Mutations in a minibinder against a winged helix-turn-helix transcriptional regulator

The target is a winged helix-turn-helix transcriptional regulator, or possibly one domain of it. The binding site is a largely hydrophobic surface formed by several helices, with one strand at its edge and a few charged side chains along its border. Structures and outcomes alike are computed here, so no statement about binding rests on an experiment.

Target sequence: MANLETAFEALGDPTRLAIFQRIATHPHSVGEIASHLPVSRPAVSQHLRVLKDAGLVADVRDGTRRVYEVKPEGIEALRRYLDQVWERNLKAFQAAADRKSREKGSSDDRSSGSPARKKVH

Starting binder, 88 residues: MTEEQKRDIEDAYEDIETLKKFRKLIKEKEKKYGKDSPETKALKKEARYRAVIAMQQVLVAVAKGNITSLELLEEFRKELKLLEEEIQ

Folding the sequences together gives this model.
């Protein structure tokens, strides 16, 4: 449970998302990632640590080098979590749209419709 | 509309186009190399990962309140389903 929310948050950073996208094409070492992105090697290493702790990537020894690859089980679990979040958001949007229609179409609400309340509790 | 809102909406449309492109590429690989070829399987695997990335990006934009169009979200969901059917 906490891992899945952590995985969602781990991909929210644009730089970390870019790193993950490269690894998604094939396994990469830290050096290979740093050579293709405007990110230093230490920063890449730190981002990879976050992705690894979130269960999204694993490091594997390839002879004397270390490469990072996508962890399929982690991605599959994240996908199931995102499906649930998606369904809740669609229902909230539909309910809000239905309410605005009953309020006599007081505005062009489609472009400015409010997202579901984000409050905890 | 803020610049962040415009960017997030534009990114969502780009994600939709990316999903469409993967679906077309998979169909082309299947026709050329077969559904079970290493080339086709590799592309399907990449497409699966890119779909999760796209979902993440869109949901973050929704959580920020930057995407509020039900029509855009339904189009994204439709393309995601079509891609999944092609992947299997």
């Amino acid at each position: 449970m906490a891992n899945l929310e952590t995985a969602f948050e781990a991909l929210g950073d644009p730089t970390r998302l870019a790193i993950f996208q490269r690894i998604a094409t094939h396994p990469h070492s830290v050096g290979e990632i740093a050579s293709h992105l405007p990110v230093s090697r230490p920063a890449v290493s730190q981002h990879l640590r976050v992705l690894k702790d979130a269960g999204l990537v694993a490091d594997v020894r390839d002879g004397t080098r270390r490469v990072y690859e996508v962890k399929p089980e982690g991605i599959e679990a994240l996908r199931r979590y995102l499906d649930q979040v998606w369904e809740r958001n669609l229902k909230a949007f539909q309910a809000a749209a239905d309410r605005k229609s009953r309020e006599k179409g007081s505005s062009d609400d489609r472009s400015s419709g409010s997202p579901a309340r984000k409050k905890v509790h | 509309m803020t610049e962040e809102q415009k960017r997030d909406i534009e990114d969502a449309y780009e994600d939709i186009e990316t999903l469409k492109k993967f679906r077309k590429l998979i169909k082309e690989k299947e026709k050329k190399y077969g559904k079970d070829s290493p080339e086709t399987k590799a592309l399907k695997k990449e497409a699966r990962y890119r779909a999760v990335i796209a979902m993440q990006q869109v949901l973050v934009a929704v959580a920020k309140g930057n995407i509020t169009s039900l029509e855009l979200l339904e189009e994204f969901r439709k393309e995601l389903k079509l891609l999944e059917e092609e992947i299997q």

The binder's second helix lies across the site, from target A24 and V70, past F8, L11 and L82, to F93. Its third helix covers target W86 and forms salt bridges with target R79 and E87. Each trial mutates the reference, meaning the best design so far, and is compared with it. All mutations are in the binder.

Trial 1. V52L/A63L enlarges two residues of the second helix. Binder V52 rests against target I75, L78 and R79, while A63 has no consistent partner. Predicted affinity decreases sharply, and the starting design remains the reference. The variant cannot be placed reliably on the target. Crowding at either position is a possible cause.

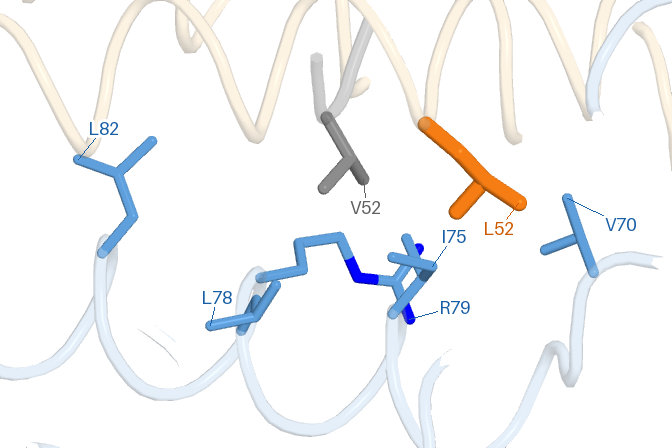
V52L beside target I75, L78 and R79, with the old side chain gray, the new one orange and target residues blue. Throughout, dashed lines are the polar contacts of just the one model drawn; the discussion ignores those that don't recur across predictions.

Trial 2. In Q56K/R77F, the outgoing glutamine touches target F8 and L11 and hydrogen-bonds to the F8 backbone. The outgoing arginine lies on target W86 and L90 and pairs with E87. The variant scores far below the reference, with no dependable binding mode. Lysine would bring a charge into a nonpolar patch, and phenylalanine cannot form the salt bridge, so either could be responsible.

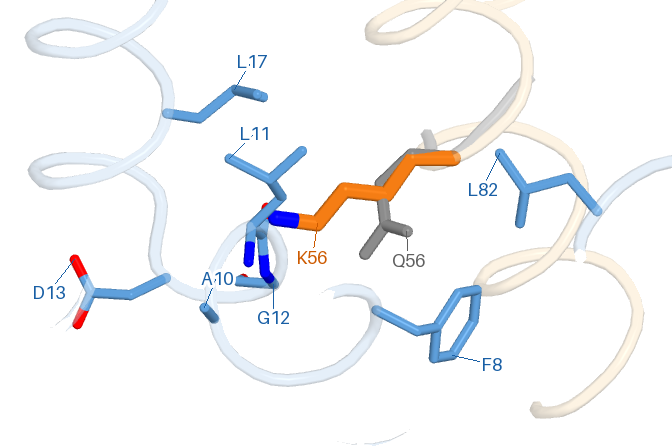
Q56K near target F8, L11 and G12, with the variant overlaid on the earlier design's pose.

Trial 3. V52W/A63W puts tryptophan in place of the valine that meets target I75, L78 and R79 and of the alanine without a steady contact. A large decrease in predicted affinity follows. The model settles on no clear complex, plausibly because such bulky rings keep the helix from seating.

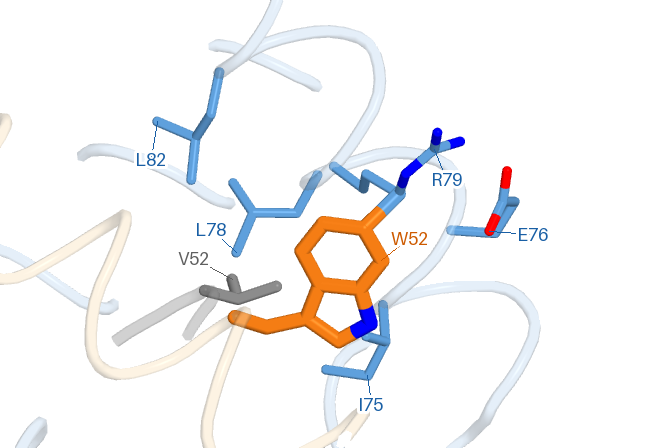
V52W with target I75, L78, R79 and L82.

Trial 4. M55N/E84D alters two neighbours of target R79. Binder M55 packs against it and against target L82 and D83, and binder E84 forms a salt bridge with it. Predicted affinity is essentially unchanged, and the reference is retained. N55 touches target L82 and hydrogen-bonds to W86, D84 preserves the salt bridge, and binder R77 loses contact with target L90. The new hydrogen bond may offset the reduced packing, suggesting that position 55 can accept a polar group.

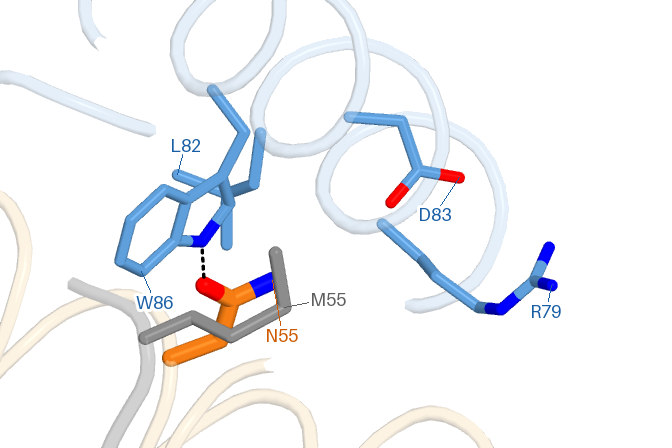
M55N among target R79, L82, D83 and W86.

Trial 5. I67M/L73M replaces a loop isoleucine that grazes target F93 and a third-helix leucine that sits on target W86 and F93. This pair scores far below the reference and yields no trustworthy pose. Flexible methionines may fit the aromatic surface, or support the binder's own fold, less well than the branched residues do.

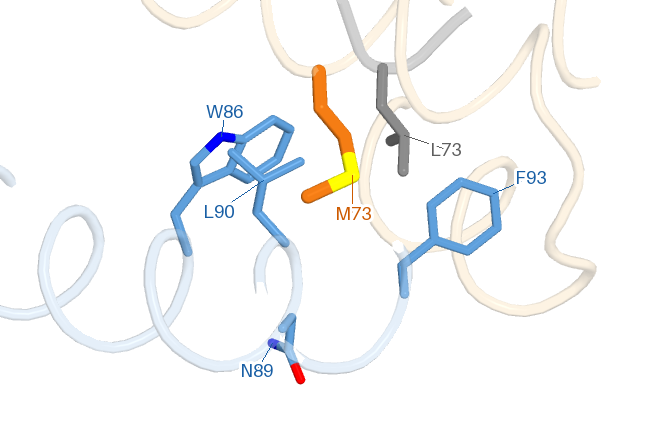
L73M next to target W86, L90 and F93.

Trial 6. Y49S/V52A shortens binder Y49, which covers target A24 and V70, and binder V52, which contacts target I75, L78 and R79. Predicted affinity decreases greatly. No convincing complex emerges, probably because the smaller side chains leave this end of the hydrophobic site unfilled.

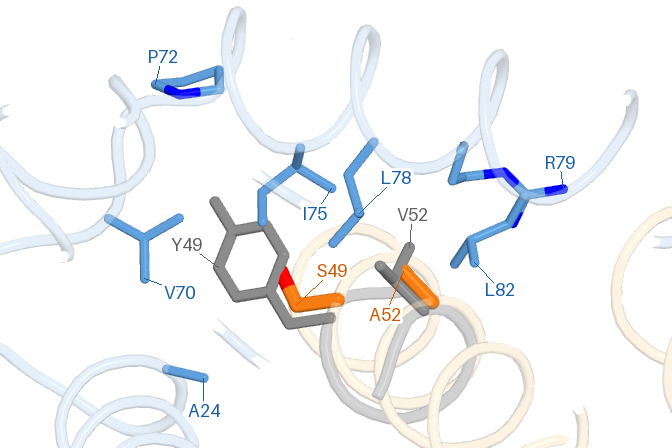
Y49S and V52A facing target A24, V70, I75, L78 and R79.

Trial 7. E46L/Y49E changes a glutamate in marginal contact with target A24 and T25, along with the tyrosine on target A24 and V70. The result scores far below the reference, and its position on the target is uncertain. Trading an aromatic ring for a carboxylate on a nonpolar surface is the likelier cost, although the two mutations are not separated.

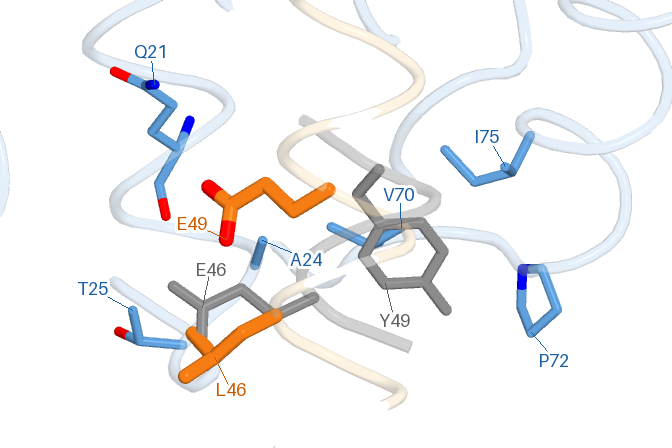
E46L and Y49E near target A24, T25 and V70.

Trial 8. L70I/E71M concerns the third helix, where binder L70 brushes target L90, F93 and Q94 and binder E71 has no stable contact. Predicted affinity decreases, and the reference stands. I70 packs against target Q94, while M71 finds no partner. These contacts do not explain the loss, though isoleucine is generally less suited to helices than leucine.

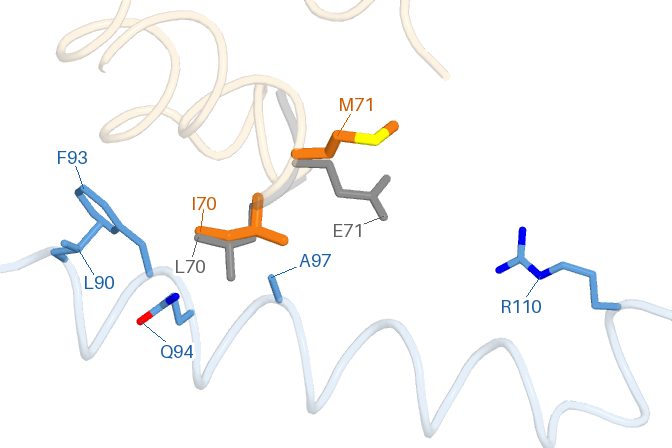
L70I and E71M beside target L90, F93 and Q94.

Trial 9. E46Q/Q56V neutralizes the glutamate at the edge of target A24 and T25. It also replaces the glutamine that contacts target F8 and L11 and hydrogen-bonds to the F8 backbone. Predicted affinity increases greatly, and this variant becomes the reference. Q46 remains peripheral, while V56 packs against target F8 and L11 without the hydrogen bond. A compact nonpolar residue probably suits this patch better than glutamine or the lysine of trial 2, but removing the charge at position 46 may also contribute.

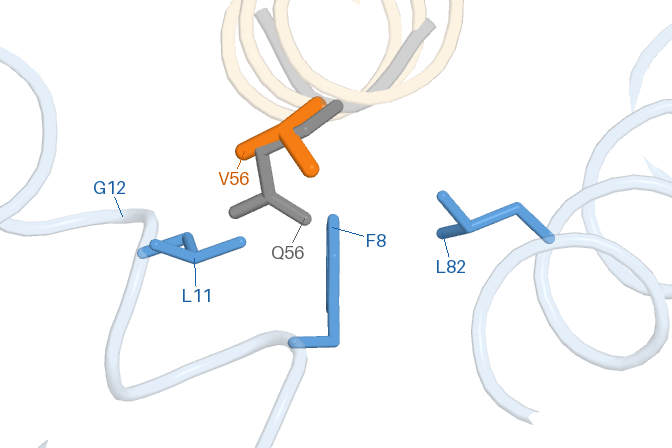
Q56V against target F8, L11 and L82.

Trial 10. M55L/E74D exchanges the methionine on target R79, L82 and D83 and a glutamate that only skims target L90. The variant scores far below the new reference. The binder adopts a different pose, in which L55 contacts target L78, R79 and L82 and D74 meets target W86. Because the whole binder moves, the loss is hard to assign to either side chain.

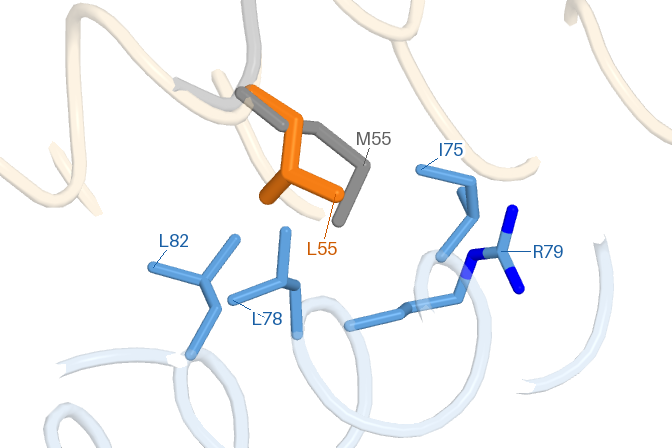
M55L with target L78, R79 and L82, the old binder being overlaid on the new pose.

Trial 11. M55F/F76I introduces a ring where methionine meets target R79, L82 and D83, and removes the binder ring that lies against target W86. Predicted affinity decreases steeply, with no well-defined complex. A rigid phenylalanine may sit poorly between the charged target residues, and isoleucine may not reproduce the aromatic packing on the tryptophan.

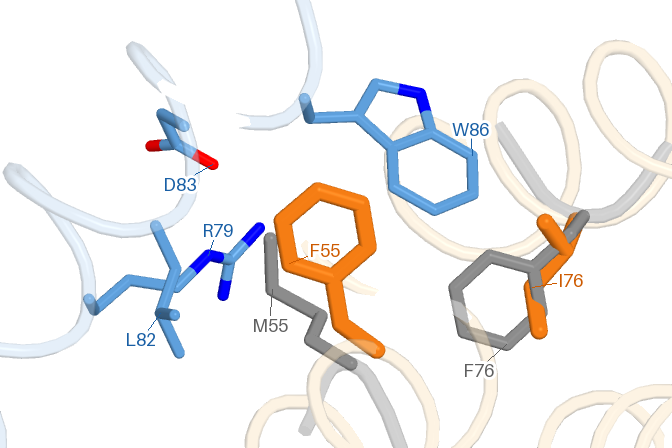
M55F and F76I near target R79, L82, D83 and W86, with the variant overlaid on the earlier design's pose.

Trial 12. Q46R/L59K places positive charges at two sites. Binder Q46 lightly touches target A24 and T25, whereas binder L59 is surrounded by target F8, L82, V85 and W86. The pair scores far below the reference, and no reliable pose is found. Burying lysine in the hydrophobic centre of the site is the most plausible cause.

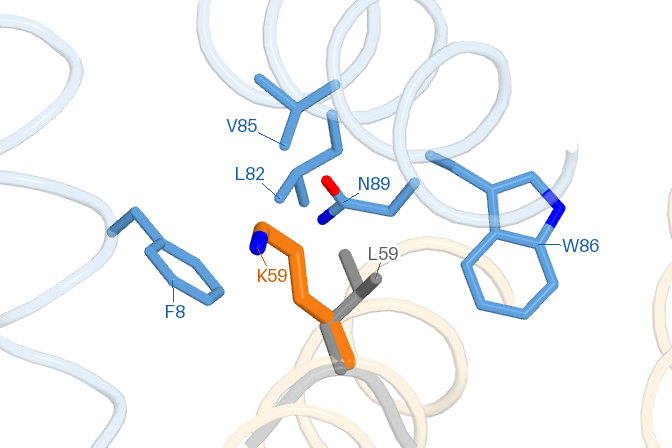
L59K amid target F8, L82, V85 and W86.

Trial 13. V52L/L73E mutates the valine on target I75, L78 and R79 and the leucine on target W86 and F93. There is a large decrease in predicted affinity. L52 keeps the valine's partners and also reaches target F20, but E73 loses F93 and scarcely meets W86. Leucine can thus be modelled in place at position 52, and the charge beside the aromatic rings is the more likely problem.

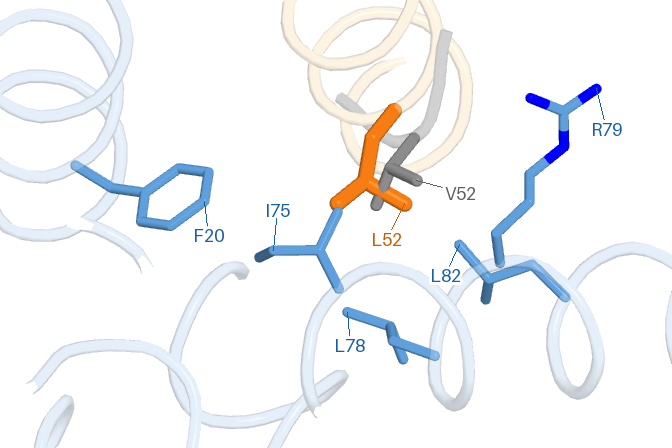
V52L with target F20, I75, L78 and R79.

Trial 14. L70E/R77L replaces binder L70, now resting on target Q94, and binder R77, which packs against target W86 and L90 and pairs with E87. The variant scores far below the reference. E70 contacts target F93, and L77 keeps the packing but has no salt bridge. As in trial 2, the missing charge pair may matter, and a carboxylate beside F93 could add to the cost.

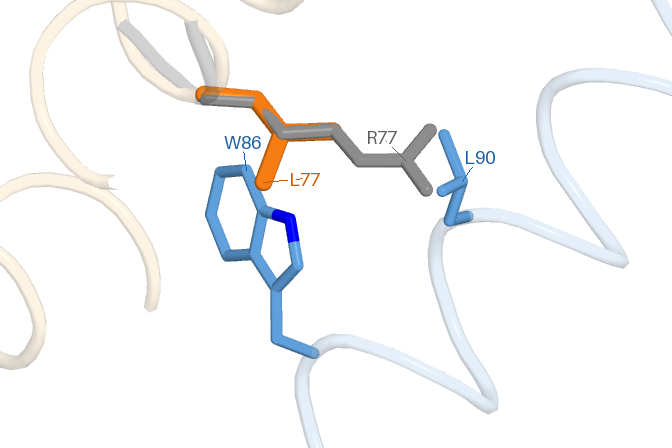
R77L beside target W86 and L90, the old binder being overlaid on the new pose.

Trial 15. Y49H/E84V changes the tyrosine, which in this reference covers target A24, V70 and I75, and the glutamate paired with target R79. Predicted affinity decreases by a wide margin, and the binder has no clear placement. The smaller, more polar histidine may cover the patch poorly, consistent with the serine and glutamate variants. Valine also removes a salt bridge.

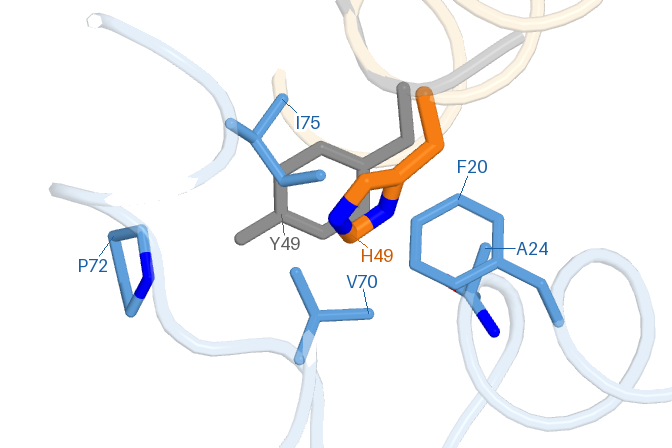
Y49H near target A24, V70 and I75, with the variant overlaid on the earlier design's pose.

Trial 16. In R50I/I53L, the original arginine makes only a glancing contact with target Q21, and the original isoleucine fits against target L17, F20 and Q21. This combination scores far below the reference. I50 has no steady partner, L53 adds target L11 to the isoleucine's contacts, and binder M55 loses target D83. A subtle shift of the helix is possible, but the contacts do not account for so large a loss.

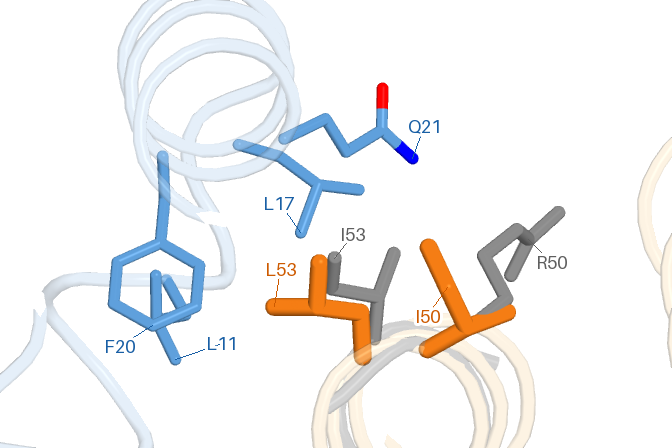
R50I and I53L facing target L11, L17, F20 and Q21.

Trial 17. M55R/V60N puts polar residues in place of the methionine on target R79, L82 and D83 and the valine on target F8. Predicted affinity increases, and both mutations enter the reference. R55 packs against target R79 and L82 and forms a salt bridge with D83. N60 still touches target F8 and hydrogen-bonds to the L11 backbone. Together these bonds appear to outweigh the closeness of R55 to the like-charged target R79 and the loss of the salt bridge from binder E84 to R79.

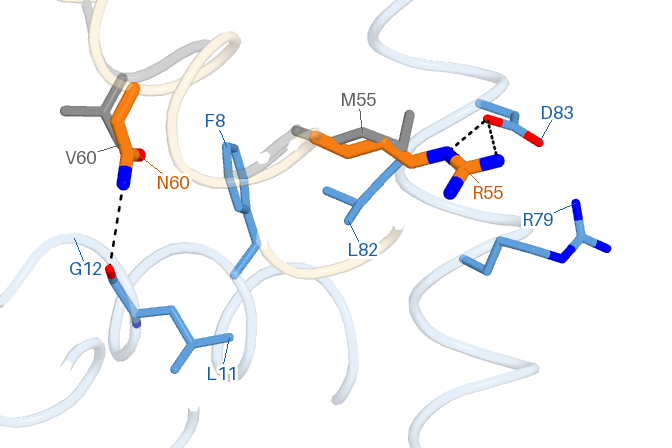
M55R and V60N with target F8, L11, R79, L82 and D83.

Trial 18. F22Y/L70P alters a first-helix phenylalanine with no regular target contact and the leucine on target Q94. The variant scores below the reference and is not kept. Y22 gains no contact, P70 meets target A97, and binder L73 and R77 both lose their packing against target W86. Proline may distort the third helix enough to loosen its hold on the tryptophan.

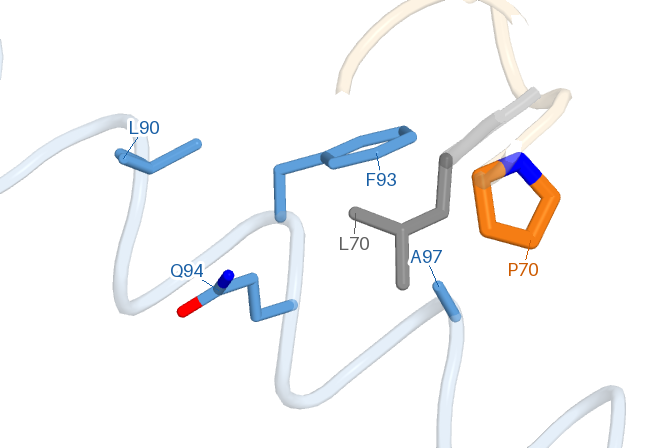
L70P near target F93, Q94 and A97.

Trial 19. I67V/L73I makes conservative changes to the loop residue that brushes target F93 and the leucine on target W86 and F93. Predicted affinity decreases, leaving the reference as it is. V67 has no steady contact, although I73 retains both aromatic partners. Elsewhere, binder L59, L70 and R77 lose contact with target L82, Q94 and W86, respectively. Small differences in shape here seem to disturb packing across the interface.

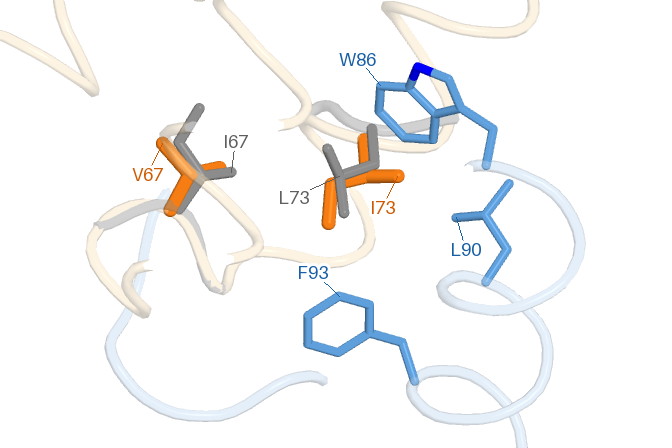
I67V and L73I with target W86, L90 and F93.

The best design is that of trial 17, which carries E46Q/M55R/Q56V/V60N. It scores far above the starting binder, and its interface is predicted with confidence.

Final binder: MTEEQKRDIEDAYEDIETLKKFRKLIKEKEKKYGKDSPETKALKKQARYRAVIARVQVLNAVAKGNITSLELLEEFRKELKLLEEEIQ

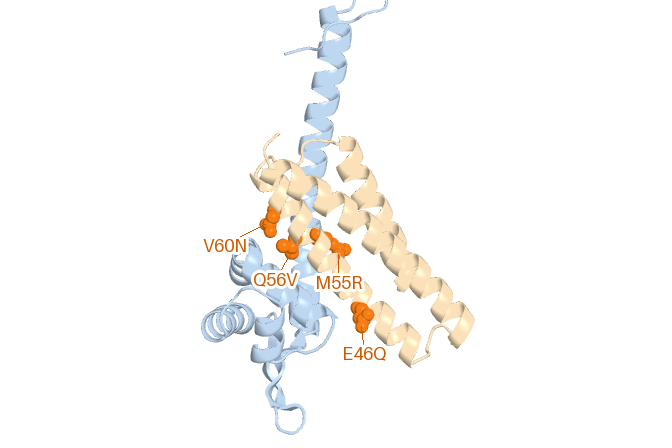
The final complex, with the target pale blue, the binder pale orange and side chains that differ from the start as orange spheres.

The predictions favor a closely fitted hydrophobic core on the binder's second helix, although paired mutations leave each position's role an inference. Binder Y49 supplies a large ring over target A24, V70 and I75. Binder V52 and I53 provide branched side chains for target I75/L78 and L17/F20, respectively. A small nonpolar residue at binder position 56 suits target F8 and L11, and binder L59 fills the space between target F8, L82, V85 and W86. Binder V58, V62, L73 and F76 together cover target W86 and F93 with nonpolar side chains.

Polar residues are favored where the target offers a partner: arginine at binder position 55 for target D83, asparagine at 60 for the target L11 backbone, and arginine at 77, which lies along target W86 and pairs with E87. The salt bridge from binder E84 to target R79 appears dispensable once R55 and N60 are present. The predictions argue against charges at binder positions 49, 56, 59 and 73, tryptophan or alanine at 52, and proline at 70. Even swaps between leucine and isoleucine accompany lower predicted affinity, so side-chain shape appears to matter as well as hydrophobicity.